This lesson concerns SecB, a protein-export chaperone from Acinetobacter, and a nanobody meant to bind it.

Target, SecB (possibly one domain of it): MNIQLTSTKTLFLKVQPPQDDSIEQEEKFSFDYQVEYPESIKNKFIIVIKSLIEHKSGYHLDTIFLAEFKIDSDINDEFKSSKFPFVNAPAIAYPFFRTFIASTLVNCGLEVMYLPSVNFEAMYKKKKENSV

Starting nanobody, numbered sequentially along the chain shown: QVQLVESGGGLVRPGGSLRLSCAASGSISVIHSMGWYRQAPGKQRELVARIYFNGRTNYADSVKGRFTISRDNAKNAVYLQMNSLKPEDTAVYYCNALIYSDVVREYWGQGTQVTVSS

Folding the sequences together gives this model.
């Protein structure tokens, strides 16, 4: 089974400067993702990544980022329950998301944050357990 | 089609408490954050409290220590516990949510009146 990233889009970006003179804060990065299947297209699916970034400068970034994938055949229930959409696809999408964040921070005049490595296998197992 | 449904507003004496509730319903894929804004007569709408998907909260300075935002992820709901209410808290309170369903949109409730008066 071959999955191919075909596009990425920023669906939402909010950049919030610090509200007061309190400038220094602990850096935090939070994200999660969902798999969605557009009904009108049978061989494509999307990964929707939401994130919240608390930059040490006091800036906050709220984001929703989309990665679109194409597969070789029509998506069926076997595919939907497999690791491909929940492990392989987000693993392919994450470097593009990381680059988007890094570029956004640079364009805001902020130091680049090192985003952590992500174990998508572990995240998949956690999501699978929560849906039982 | 996402809808936000608010409840819990009303009339209360100074020093009293109210609890606002808001639930998101409809076709929801991703909720990034939910919260409350308020608008008093003759003033601009202002943020009161917001809670994000990771549990982080943000409060207006005027309500810190008196108001507490919380959520129930299973119900796609957010709650605002308002204690030690002051006449200055009198406003229409609006639920707000940043949600992806088929597009990303900020959704607004119709508003609920909170009146703090002797």
């Amino acid at each position: 089974m071959n999955i191919q990233l075909t596009s990425t889009k920023t669906l939402f970006l909010k950049v919030q400067p610090p509200q007061d003179d309190s400038i220094e804060q602990e850096e935090k990065f939070s994200f999660d993702y969902q798999v969605e299947y557009p009904e009108s297209i049978k061989n494509k699916f999307i990964i929707v990544i939401k994130s919240l970034i608390e930059h040490k400068s006091g800036y906050h970034l709220d984001t929703i980022f989309l990665a679109e994938f194409k597969i070789d055949s029509d998506i069926n229930d076997e595919f939907k329950s497999s690791k491909f959409p929940f492990v392989n696809a987000p693993a392919i999408a994450y470097p593009f998301f990381r680059t988007f964040i890094a570029s956004t921070l640079v364009n805001c005049g902020l130091e680049v944050m090192y985003l952590p490595s992500v174990n998508f296998e572990a995240m998949y197992k956690k999501k699978k357990e929560n849906s039982v | 089609q996402v809808q936000l449904v608010e409840s819990g507003g009303g009339l209360v004496r100074p020093g009293g408490s109210l609890r606002l509730s808001c639930a998101a319903s409809g076709s929801i894929s991703v909720i990034h954050s939910m919260g409350w804004y308020r608008q008093a007569p003759g003033k601009q709408r202002e943020l009161v409290a917001r809670i994000y998907f990771n549990g982080r909260t943000n409060y207006a300075d005027s309500v810190k220590g008196r108001f507490t935002i919380s959520r129930d992820n299973a119900k796609n709901a957010v709650y605002l516990q308002m204690n030690s209410l002051k006449p200055e808290d009198t406003a229409v309170y609006y639920c707000n949510a940043l949600i992806y369903s088929d597009v990303v949109r900020e959704y607004w409730g119709q508003g609920t009146q909170v009146t703090v008066s002797s």

Every structure and every binding outcome discussed here is computed; none has been measured.

## Step 1: L98->Y

Problem: The working design is, for now, the starting nanobody. L98 sits in its third binding loop, CDR3. I'd be much obliged if you could tell me whether L98->Y improves the predicted affinity of this binder for the target.

Solution: No, predicted affinity drops, and the working design stays as it is. L98 is a greasy side chain resting against the target's F12. With tyrosine there, the model no longer settles on a placement it trusts, so the new contacts can't be read. One plausible reason is that a larger side chain with a polar hydroxyl suits this greasy spot less well.

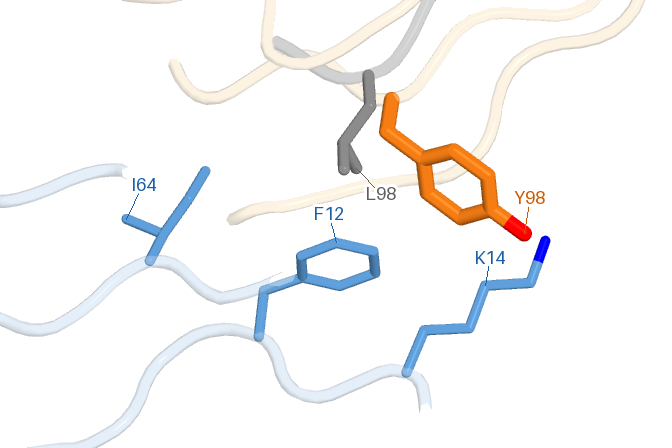
L98->Y on the binder, with the old side chain in gray, the new one in orange, and target residues F12, K14 and I64 in blue. Throughout, dashed lines are the polar contacts of just the one model drawn; some don't hold up in repeat predictions, and the text doesn't count them.

## Step 2: S29->K

Problem: Move to the first binding loop, CDR1, where S29 is small and neutral. How would S29->K change the binder's predicted engagement with the target?

Solution: It strengthens predicted engagement, and K29 joins the working design. S29 hydrogen-bonds to the target's E36 and lies against it. K29 gives up that hydrogen bond but still lies against E36, while its backbone now hydrogen-bonds to Q34. Elsewhere, the binder's E106 gains a salt bridge with the target's K14, and I31 loses a backbone hydrogen bond to K50. A positive charge beside the negative E36 probably helps, though the shifts elsewhere may contribute too.

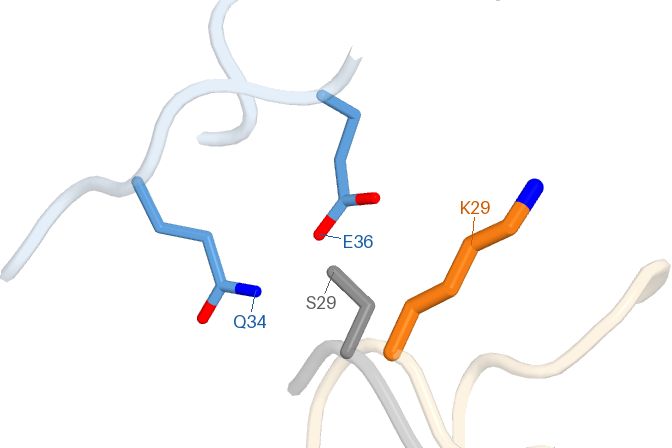
S29->K on the binder, beside target residues Q34 and E36.

## Step 3: H32->Y

Problem: H32, also in CDR1, is an aromatic residue that can hydrogen-bond. Tyrosine is both of those things and larger. Would ordering H32->Y give me a better binder than I have now, as far as the model can tell?

Solution: No, the prediction is an equivalent binder, so H32 stays in the working design. H32 hydrogen-bonds to the backbone of the target's S51 and packs against K50, D62 and I64. Y32 keeps all of that, and adds packing on S51 and a hydrogen bond to D62. Yet V30 loses its packing on K50, and the salt bridge between E106 and the target's K14 disappears. Perhaps the gains and losses cancel.

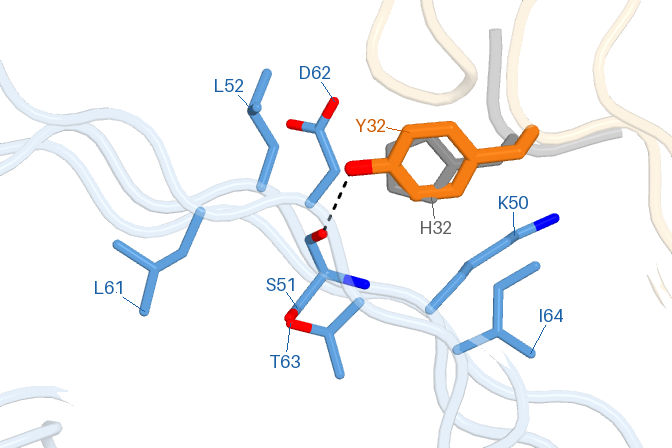
H32->Y on the binder, among target residues K50, S51, L52, L61, D62, T63 and I64.

## Step 4: Y52->D

Problem: Now the second binding loop, CDR2. Y52 is a large aromatic residue; aspartate is short and negatively charged. Does the Y52->D variant show enhanced predicted affinity over the working design?

Solution: No, it is greatly diminished in the prediction, and Y52 stays. Y52 lies against the target's L52, a greasy neighbor that shares its number. With D52 the model finds no placement it can stand behind. A charged side chain is a poor partner for leucine, which is a likely part of the trouble.

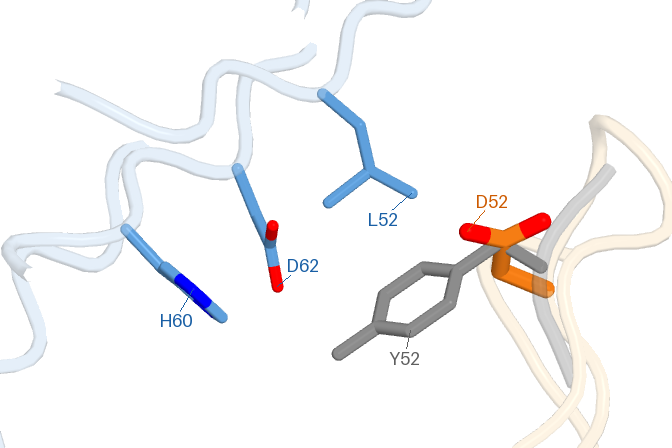
Y52->D on the binder, near target residues L52, H60 and D62.

## Step 5: I31->K

Problem: Back in CDR1, I31 is greasy and uncharged. In the computational model, does I31->K tighten or loosen the complex with the target?

Solution: It loosens the predicted complex severely, and I31 stays. That may surprise you, because I31 makes only slight contact with the target's K50 in the working design. K31 yields no reliable placement, so we can't see what it touches. A second positive charge near K50 would be expected to repel it, but so slight a contact doesn't fully explain so large a loss.

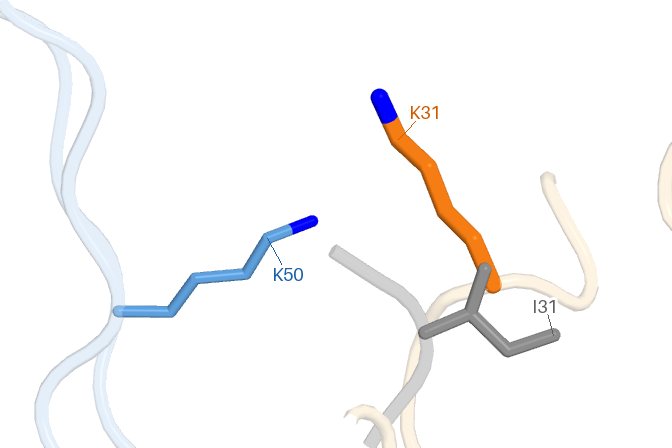
I31->K on the binder, facing target residue K50.

## Step 6: Y52->S

Problem: We return to Y52, this time with a small, polar, uncharged replacement. Kindly let me know what you would expect Y52->S to do to the predicted strength of binding, if anything.

Solution: It very probably weakens it, by a large margin in the prediction, so Y52 remains. Where tyrosine rests on the target's L52, S52 scarcely reaches it. H32 gains a hydrogen bond to the backbone of T63 and N54 packs on S30, but E106 loses its salt bridge with K14. Set this beside aspartate: neither replacement has the bulk to cover L52, which probably matters as much as charge.

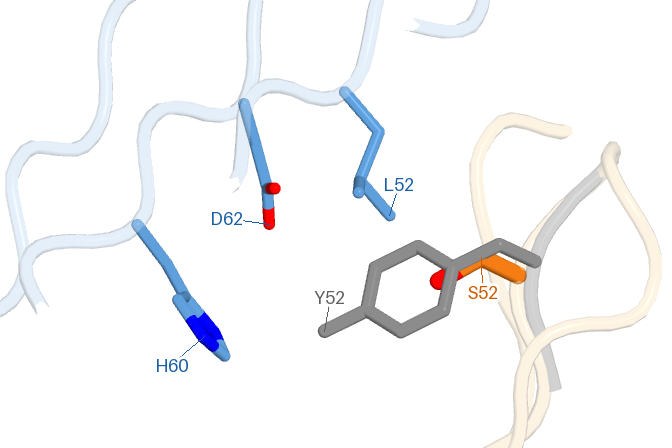
Y52->S on the binder, near target residues L52, H60 and D62.

## Step 7: V104->P

Problem: V104 is a modest greasy residue in CDR3, and proline is another. Could you tell me whether V104->P improves the binder's predicted affinity for the target?

Solution: Yes, predicted affinity improves, and P104 enters the working design alongside K29. Look at the contacts, though: V104 packs on the target's L11, F12 and I64, and P104 packs on the same three. The differences lie elsewhere. In the binder's framework, the backbones of L47 and D61 gain hydrogen bonds to Q19 and D20, while K29 loses its packing on E36. The contacts at position 104 itself don't explain the gain.

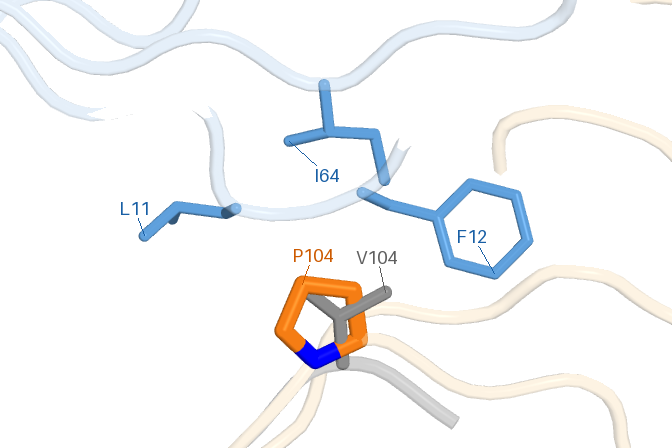
V104->P on the binder, against target residues L11, F12 and I64.

## Step 8: N54->D

Problem: N54 in CDR2 is neutral and polar. Aspartate has nearly the same size but carries a negative charge. How would N54->D change the predicted engagement with the target?

Solution: It weakens predicted engagement, and N54 stays. Curiously, D54 keeps the hydrogen bond to the target's S30 and also packs on it. Y52 even gains a hydrogen bond to H60. What goes missing is at a distance: the backbone hydrogen bonds from L47 to Q19 and from D61 to D20. Those losses may contribute, but the local contacts give no reason for the decline.

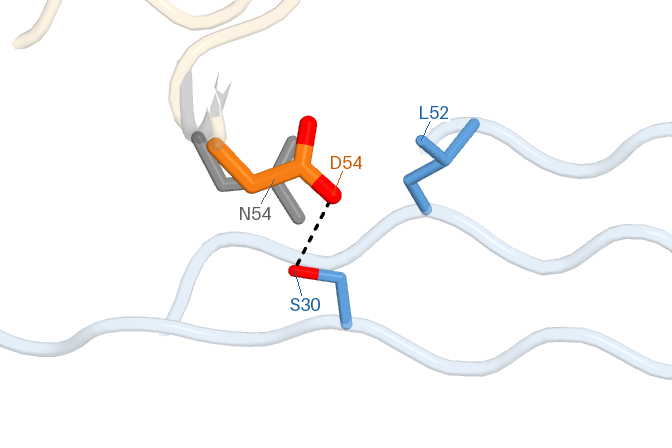
N54->D on the binder, near target residues S30 and L52.

## Step 9: H32->F

Problem: H32 again. Phenylalanine keeps an aromatic ring but cannot hydrogen-bond through its side chain. Would ordering H32->F give me a better binder than the working design, by prediction?

Solution: No, a far worse binder is predicted, and H32 holds its place. F32 packs broadly, on the target's K50, S51, L52, D62 and I64, but the hydrogen bond to the backbone of S51 is gone. Tyrosine kept that bond and came out level, so its loss is a reasonable suspect. The backbone hydrogen bonds of L47 and D61 also vanish, so it may not act alone.

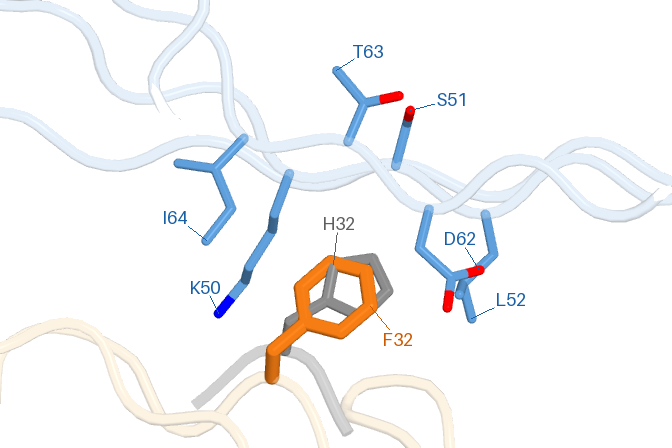
H32->F on the binder, among target residues K50, S51, L52, D62, T63 and I64.

## Step 10: R56->D

Problem: R56, in CDR2, is long and positive; aspartate is short and negative. Does the R56->D variant show enhanced predicted affinity over the working design?

Solution: No, it is far diminished in the prediction, so R56 stays. R56 forms a salt bridge with the target's E54, while sitting close to the like-charged K28. The model has no trustworthy placement for D56. Reversing the charge removes the partner for E54 and would be expected to repel it, which probably outweighs any relief near K28.

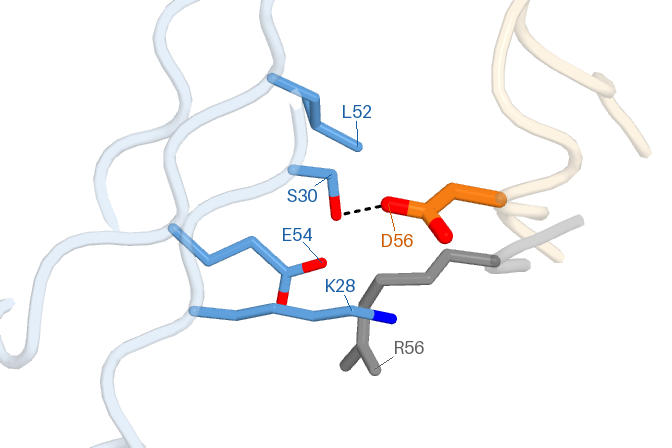
R56->D on the binder, near target residues K28, S30, L52 and E54.

## Step 11: P104->I

Problem: Position 104 now holds proline. Isoleucine is greasy too, and bulkier. In the computational model, does P104->I tighten or loosen the complex?

Solution: It loosens the predicted complex badly, and P104 is kept. P104 packs on the target's L11, F12 and I64; I104 gives no dependable placement to compare. Greasiness alone evidently isn't enough in the model. The extra bulk may be at fault, but the contacts can't confirm it.

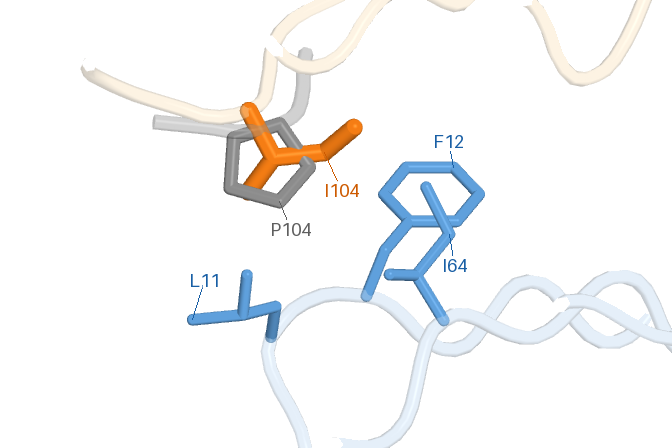
P104->I on the binder, against target residues L11, F12 and I64.

## Step 12: F53->Q

Problem: F53 is an aromatic residue in CDR2, and glutamine is polar and flexible. What would you expect F53->Q to do to the predicted strength of binding, if anything?

Solution: Very probably weaken it, and heavily, so F53 stays. F53 packs across the target's S30, F31, D32, K50 and S51. Q53 has no placement the model trusts. Losing a greasy ring from so broad a contact is the likely cost.

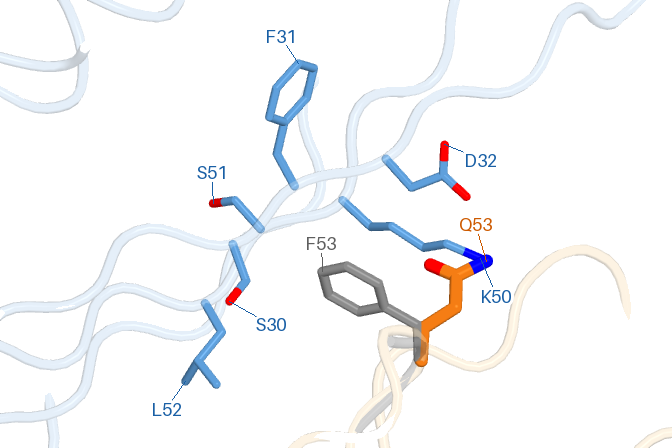
F53->Q on the binder, laid onto the earlier design's pose, with target residues S30, F31, D32, K50, S51 and L52.

## Step 13: F53->L

Problem: Suppose we keep position 53 greasy but drop the ring. Does F53->L improve the predicted affinity of this binder for the target?

Solution: No, predicted affinity drops, again by a large margin, and F53 remains. L53 also lacks a reliable placement. Since leucine is greasy and still fails in the model, the flat aromatic ring of F53 itself seems to matter over this stretch.

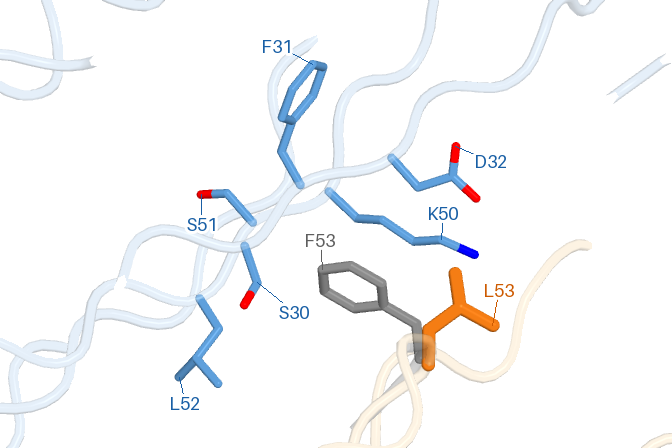
F53->L on the binder, laid onto the earlier design's pose, with target residues S30, F31, D32, K50, S51 and L52.

## Step 14: H32->R

Problem: One more change at H32: arginine can hydrogen-bond, but it is long, positive and not aromatic. How would H32->R change the predicted engagement with the target?

Solution: It weakens predicted engagement drastically, so H32 stays. H32 hydrogen-bonds to the backbone of the target's S51 and packs on S51, D62 and I64. R32 has no confident placement, despite D62 being a possible partner for its charge. Perhaps this spot needs a ring as well as a hydrogen bond, which would fit tyrosine and phenylalanine too.

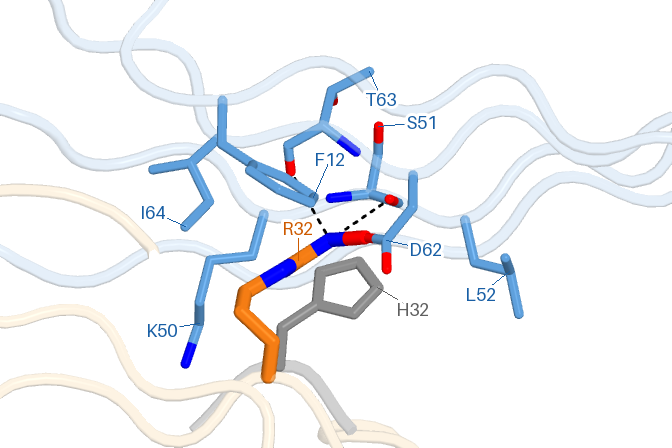
H32->R on the binder, among target residues F12, K50, S51, L52, D62, T63 and I64.

## Step 15: V30->F

Problem: V30 in CDR1 is small and greasy; phenylalanine is greasy, larger and aromatic. Would ordering V30->F give me a better binder than the working design, in prediction?

Solution: Yes, a better binder is predicted, and F30 joins K29 and P104 in the working design. V30 packs on the target's Q34 and K50. F30 keeps both and adds V48 and I64, which its greater size probably makes possible. Nearby, K29 now forms a salt bridge with E36, and Y100 hydrogen-bonds to E36.

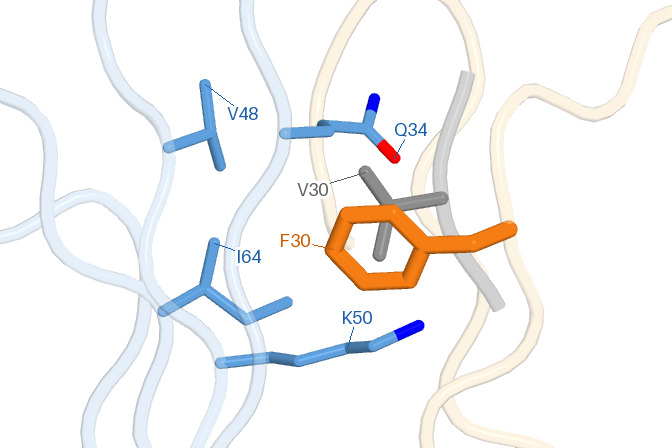
V30->F on the binder, against target residues Q34, V48, K50 and I64.

## What this target wants from a binder

The overall best is the working design after this last step, with S29->K, V104->P and V30->F together. It is predicted to bind far better than the starting nanobody.

Final nanobody: QVQLVESGGGLVRPGGSLRLSCAASGSIKFIHSMGWYRQAPGKQRELVARIYFNGRTNYADSVKGRFTISRDNAKNAVYLQMNSLKPEDTAVYYCNALIYSDVPREYWGQGTQVTVSS

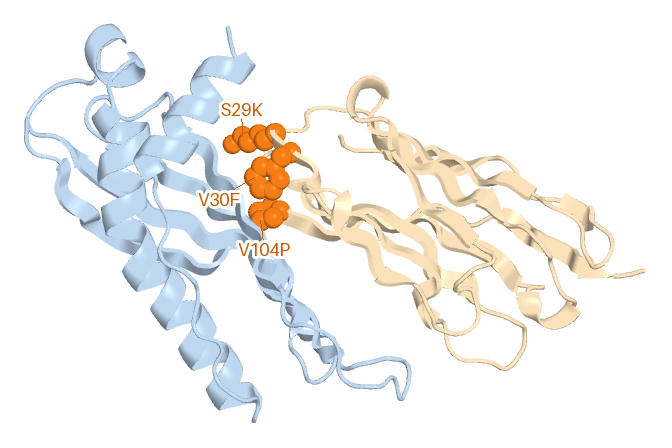
The whole final complex, with the target in pale blue, the binder in pale orange, and the changed side chains K29, F30 and P104 as orange spheres.

The predictions favor aromatic side chains at three binder positions: F30 over Q34, V48, K50 and I64; Y52 on L52; and F53 across S30 to D32, K50 and S51. Avoid shrinking Y52 or replacing F53, even with leucine. At position 32, favor a ring that can also hydrogen-bond to the backbone of S51: histidine and tyrosine come out level, while phenylalanine and arginine fare far worse.

Charge should answer charge. Lysine at 29 suits E36, and arginine at 56 suits E54. Avoid a negative charge at 56, a positive one at 31 near K50, and aspartate at 54, where asparagine is preferred for reasons the contacts don't settle.

Against the greasy patch of L11, F12 and I64, the predictions favor leucine over tyrosine at 98, and proline over valine or isoleucine at 104. The preference for proline is clear in the model, but its cause is not.